Shaping an antibody against a bacterial YheU family protein

The surface this antibody covered lay mostly along the N-terminal stretch of its target, a bacterial YheU family protein, and took in strands from the far end of the chain. It mixed hydrophobic side chains with acidic ones and exposed backbone. All the structures and binding effects described here were computed, and none was measured.

The target sequence: MMDIPYTEISEEALKAIIQEYITREGTEYGIKEYSFEQKIEQIKQQLLKGDIKINFDDETQTCNLVPNR

The starting antibody Fv: VH: QVQLQQSGPRLVRPSQTLSLTCAISGDSVSRIWVSWSWIRQSPSRGLEWLGRTFYLGLWQNDYAVSVKSRITVNPDTSRNQFTLQLNSVTPEDTALYYCARRPINSNAPLHGAFDYWGQGTLVTVSS VL: QSALTQPASVSGSPGQSITISCTGTSSDVGRYNYFNWYQQHPDKAPKVLLYEVSKRPSGVSSRFSGSKSGNTASLTISGLQAEDQADYHCSSLAKPAQIVFGGGTKLTVL

Heavy and light chain residues carry the prefixes H: and L:, and target residues have none. Numbering runs sequentially along each chain, without an antibody numbering scheme. Each variant was built on the best design so far, the incumbent, and compared with it.

Tryptophan in place of H:Gly57, with aspartate in place of H:His111, made predicted binding far weaker. The glycine, in CDR-H2, had grazed Phe56 and Gln61, and the histidine, in CDR-H3, had brushed Pro5 and Glu8. The variant had no reliable pose, so crowding at H:57 and repulsion from Glu8 were only plausible causes.

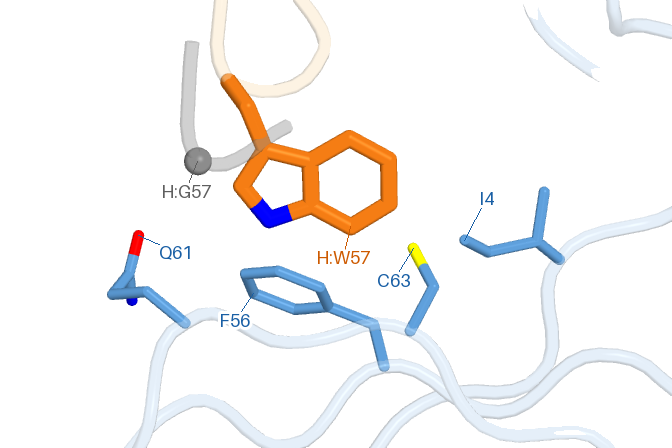
Tryptophan in place of H:Gly57 near Phe56 and Gln61, with the old residue gray, the new one orange and the target's residues blue. Here and below, any dashes link polar atoms that lie close in one sampled model; the text counts only contacts that most of the models share.

Methionine in place of H:Asn105 and serine in place of H:His111 gave a binder likely on par with the incumbent. Methionine lay against Met2, as asparagine had. Serine lost the light touch on Pro5 and Glu8, while H:Ser106 gained packing against Asp3. Neither edit was kept.

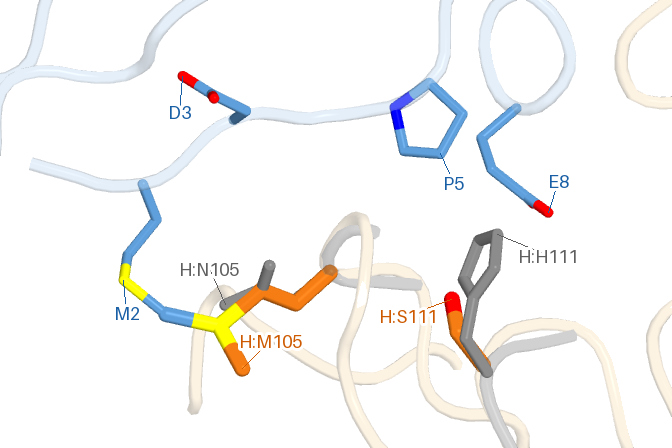
Methionine in place of H:Asn105 and serine in place of H:His111, with Met2, Pro5 and Glu8.

With leucine in place of H:Gly57 and histidine in place of L:Pro96, the antibody was expected to bind far less tightly. The proline, in CDR-L3, had rested on Thr7. No dependable pose emerged, and either larger side chain might have been hard to accommodate.

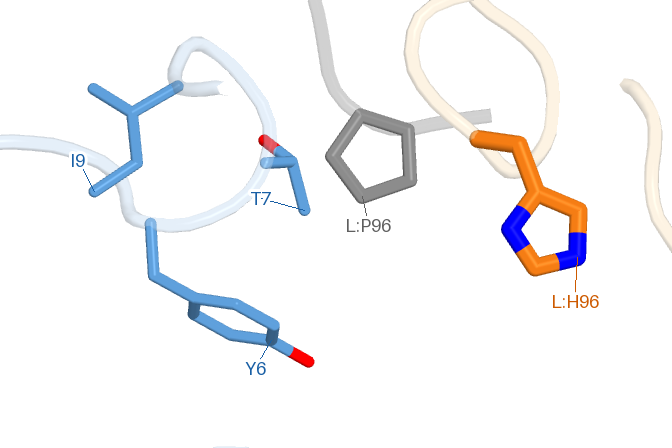
Histidine in place of L:Pro96, near Tyr6, Thr7 and Ile9.

The predicted effect on affinity of serine in place of H:Arg52 and asparagine in place of H:Gly57 was detrimental. The arginine had held Glu8 through a salt bridge and a hydrogen bond to its backbone. Serine, short and neutral, probably could not stand in, although the pose was uncertain and the glycine edit may have shared the blame.

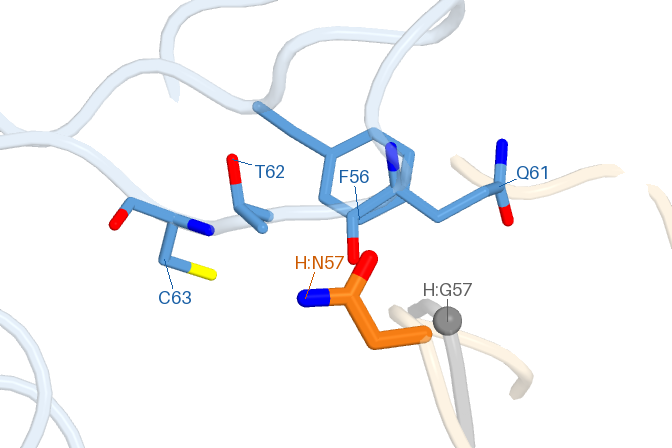
Asparagine in place of H:Gly57, laid onto the incumbent's pose near Phe56 and Gln61.

Glutamate in place of H:Asn107, arginine in place of L:Tyr34 and aspartate in place of L:Pro96 left predicted binding about the same. Aspartate traded packing on Thr7 for a hydrogen bond to the Glu11 backbone, and arginine, like tyrosine, only skimmed Pro5 and Thr7. Glutamate brought a like charge close to Asp3, H:Ser106 slipped off Pro5, and L:Ala97 lost its backbone bond to Thr7. Gains and losses may have cancelled, and the incumbent stayed.

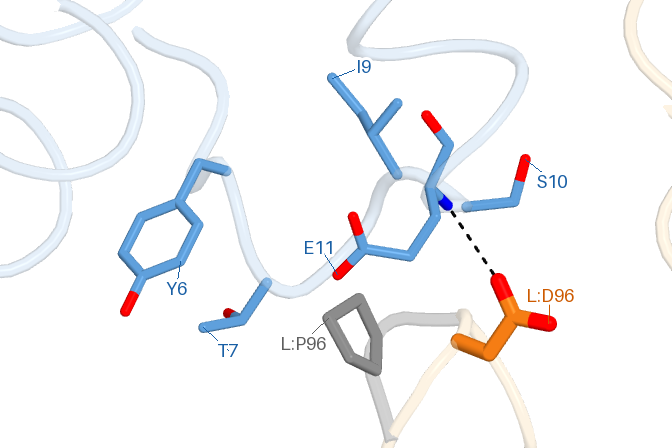
Aspartate in place of L:Pro96, with Thr7, Ser10 and Glu11.

Valine in place of H:Ile32 and asparagine in place of H:Arg102 produced a binder predicted to roughly match the incumbent. Valine, in CDR-H1, kept Met2 and Phe56 but no longer reached Asp58. Asparagine gave up a salt bridge to Glu8, perhaps offset by new hydrogen bonds from H:Asn105 to the Met1 backbone and H:Asn107 to Asp3. The edits were dropped.

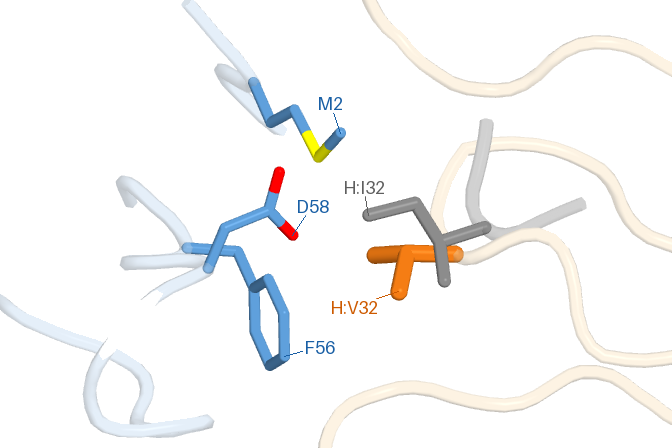
Valine in place of H:Ile32, with Met2, Phe56 and Asp58.

With glycine in place of H:Asn105 and phenylalanine in place of L:Pro96, the antibody was expected to bind less tightly. The old residues had leaned on Met2 and Thr7 respectively. Both edits could have loosened their loops, but there was no trustworthy pose to explain the result.

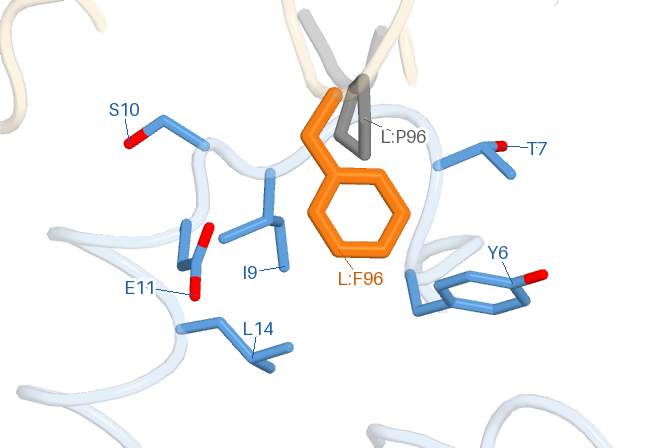
Phenylalanine in place of L:Pro96, near Tyr6, Thr7 and Ser10.

The computed effect on affinity of glycine in place of H:Ile32 and histidine in place of H:Asn107 was beneficial. Where asparagine had hardly reached Asp3, histidine hydrogen-bonded to it and packed against it and Met1. H:Asn105 also gained a bond to the Asp3 backbone. Glycine surrendered the isoleucine's packing and merely grazed Phe56. A closer hold on the N-terminus may have outweighed that loss, or the extra room may itself have helped. Both edits were carried forward.

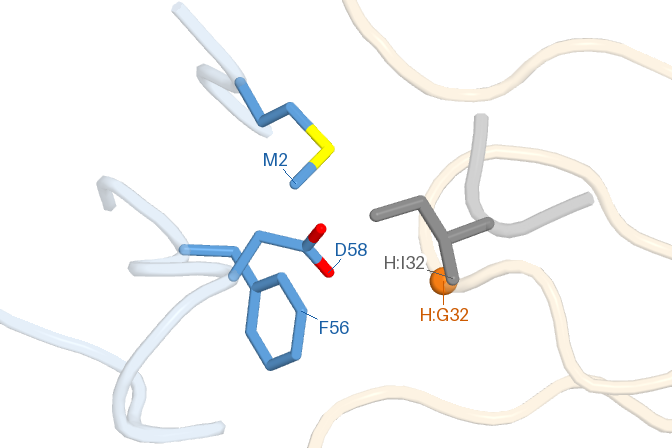
Glycine in place of H:Ile32, with Met2, Phe56 and Asp58.

Isoleucine in place of H:Gln60 and phenylalanine in place of H:His111 made predicted binding stronger. Glutamine had just brushed Ala13, whereas isoleucine settled against Ala13 and Ile17 on the target's helix. Phenylalanine turned a glancing contact with Pro5 and Glu8 into packing, and H:Phe54 picked up Ile9. Nonpolar side chains seemed to cover these patches better than polar ones had, and the pair joined the incumbent.

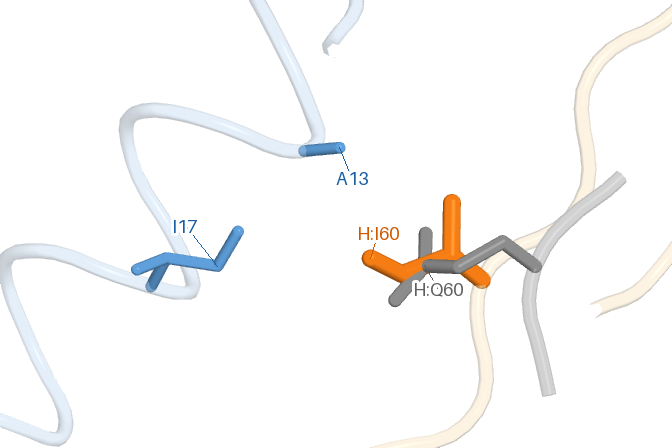
Isoleucine in place of H:Gln60, with Ala13 and Ile17.

Tryptophan in place of H:Leu56 and serine in place of L:Tyr34 gave a binder likely looser than the incumbent. Tryptophan kept the leucine's contacts with Ile4, Phe56 and Cys63 and added Pro5 and Glu8. Serine lost the hydrogen bond that the tyrosine by then made to Thr7. Despite gains elsewhere, including a salt bridge from H:Lys68 to Glu12, H:Phe54 left Ile9, H:Ile104 left Ile4 and H:Asn105 lost its bond to Asp3. The large ring may have displaced its neighbours.

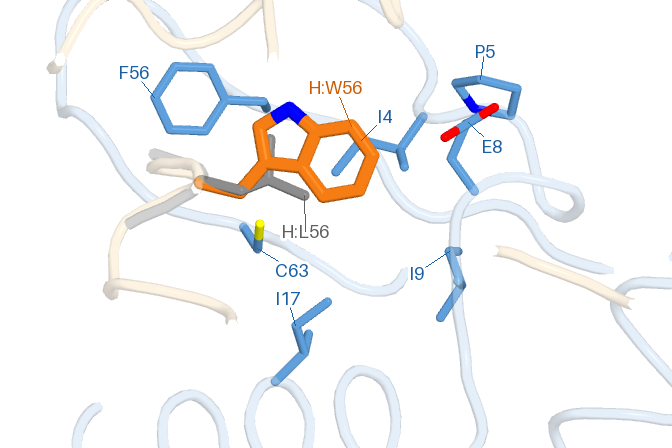
Tryptophan in place of H:Leu56, with Ile4, Phe56 and Cys63.

With isoleucine in place of H:Arg52 and arginine in place of H:Ser106, the antibody was expected to bind far less tightly. Isoleucine made no lasting contact, forfeiting the salt bridge and hydrogen bond to Glu8. The new arginine kept the backbone pairing with Asp3 and lay against Asp3 and Pro5, but lacked the serine's additional hydrogen bond. H:Phe54 also left Ile9. The weakened hold on Glu8 seemed the likeliest cause.

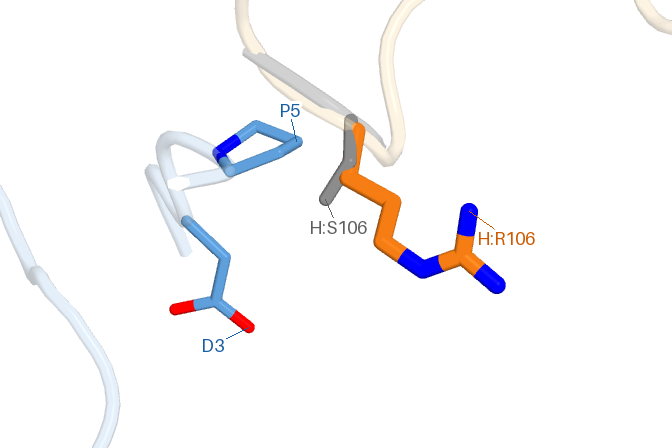
Arginine in place of H:Ser106, with Asp3 and Pro5.

For tyrosine in place of H:Arg52, methionine in place of H:Ile104 and leucine in place of L:Pro96, the modelled effect on affinity was detrimental. Tyrosine preserved the bond to the Glu8 backbone but not the salt bridge. Methionine matched the isoleucine's contacts with Ile4 and Glu8, leucine spread from Thr7 onto Tyr6 and Ser10, and H:Asp62 engaged Ser10. The added contact apparently did not repay the lost charge pair.

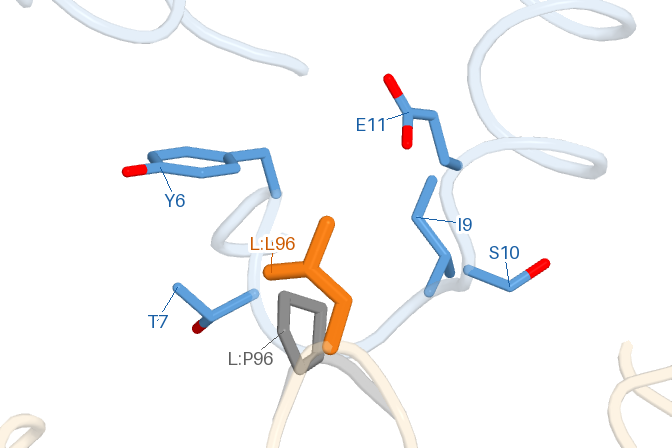
Leucine in place of L:Pro96, with Tyr6, Thr7 and Ser10.

Asparagine in place of H:Arg102 and tyrosine in place of H:Ile104 made predicted binding far weaker. The arginine had paired with Glu8, the isoleucine had sat against Ile4 and Glu8, and the variant could not be placed reliably. Since the same asparagine had been tolerated earlier, suspicion fell on the bulky tyrosine, although the surrounding design had since changed.

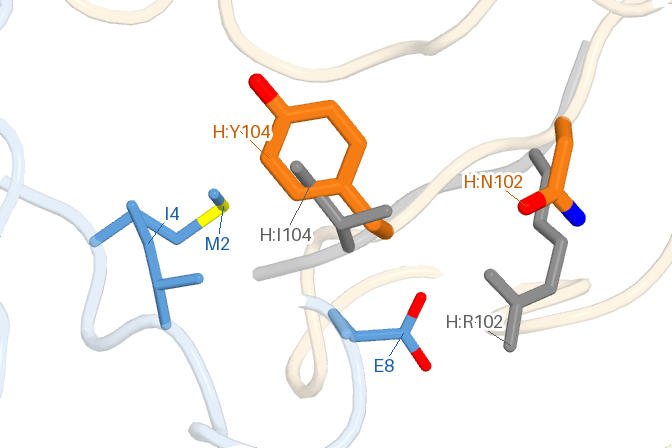
Tyrosine in place of H:Ile104 and asparagine in place of H:Arg102, with Met2, Ile4 and Glu8.

Glycine in place of H:Trp33, isoleucine in place of H:Ser106 and aspartate in place of L:Pro96 yielded a binder likely tighter than the incumbent. Glycine gave up the tryptophan's packing on Met2. Isoleucine kept the backbone pairing with Asp3 and the contact with Pro5, exchanging the serine's other bond for packing on Asp3. Aspartate left Thr7 for Ser10 and a hydrogen bond to the Glu11 backbone, a natural role for a carboxylate. Nearby, L:Leu93 gained Glu8 while L:Ala97 released Thr7 and Ile9. No single edit could be credited, and all three were carried forward.

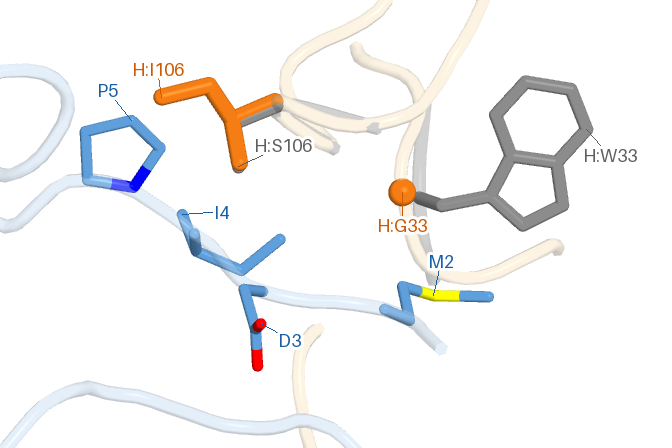
Isoleucine in place of H:Ser106 and glycine in place of H:Trp33, with Met2, Asp3, Ile4 and Pro5.

With leucine in place of H:Gly32 and alanine in place of H:Gly33, the antibody was expected to bind less tightly. Faint contacts became packing, leucine on Met2 and Phe56 and alanine on Met2 and Ile4. However, H:Tyr55 came off Phe56 and H:Leu58 off Ala16, suggesting that bulk in CDR-H1 kept CDR-H2 from seating fully.

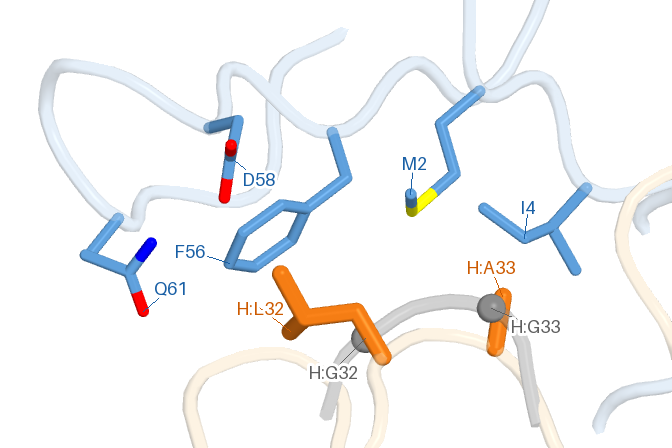
Leucine in place of H:Gly32 and alanine in place of H:Gly33, with Met2, Ile4 and Phe56.

The best design overall carried H:Gly32, H:Gly33, H:Ile60, H:Ile106, H:His107, H:Phe111 and L:Asp96. Its interface was modelled with confidence, and it was predicted to bind far better than the start.

Its sequence: VH: QVQLQQSGPRLVRPSQTLSLTCAISGDSVSRGGVSWSWIRQSPSRGLEWLGRTFYLGLWINDYAVSVKSRITVNPDTSRNQFTLQLNSVTPEDTALYYCARRPINIHAPLFGAFDYWGQGTLVTVSS VL: QSALTQPASVSGSPGQSITISCTGTSSDVGRYNYFNWYQQHPDKAPKVLLYEVSKRPSGVSSRFSGSKSGNTASLTISGLQAEDQADYHCSSLAKDAQIVFGGGTKLTVL

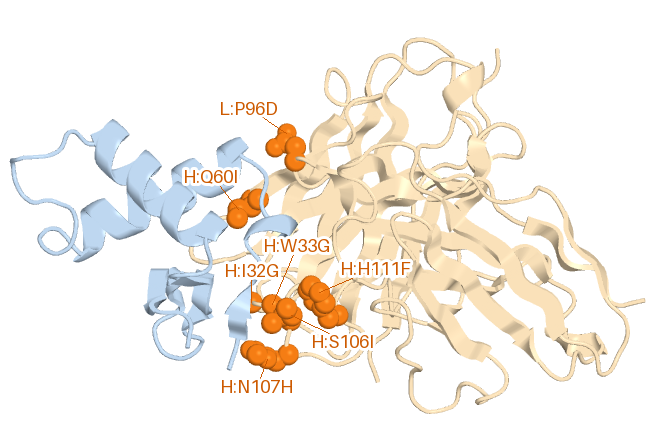
The final complex, with the target pale blue, the antibody pale orange and the side chains that differ from the start as orange spheres.

The predictions favored a binder that met Glu8 with arginine at H:52, while the salt bridge from H:Arg102 appeared more negotiable. They favored hydrophobic cover, with leucine at H:56 against Ile4, Phe56 and Cys63, isoleucine at H:60 against the helix, isoleucine at H:104 against Ile4 and phenylalanine at H:111 against Pro5. Around Asp3, the preferred arrangement combined backbone pairing and packing from H:106 with a hydrogen-bonding histidine at H:107. On the light chain, it had tyrosine at L:34 bonded to Thr7 and aspartate at L:96 bonded to the Glu11 backbone.

Because edits came in groups, these preferences remained inferences. Within that limit, the predictions favored glycine at H:32, H:33 and H:57, and went against large rings at H:56 or H:104, bulky side chains at L:96, and losing the positive charge at H:52.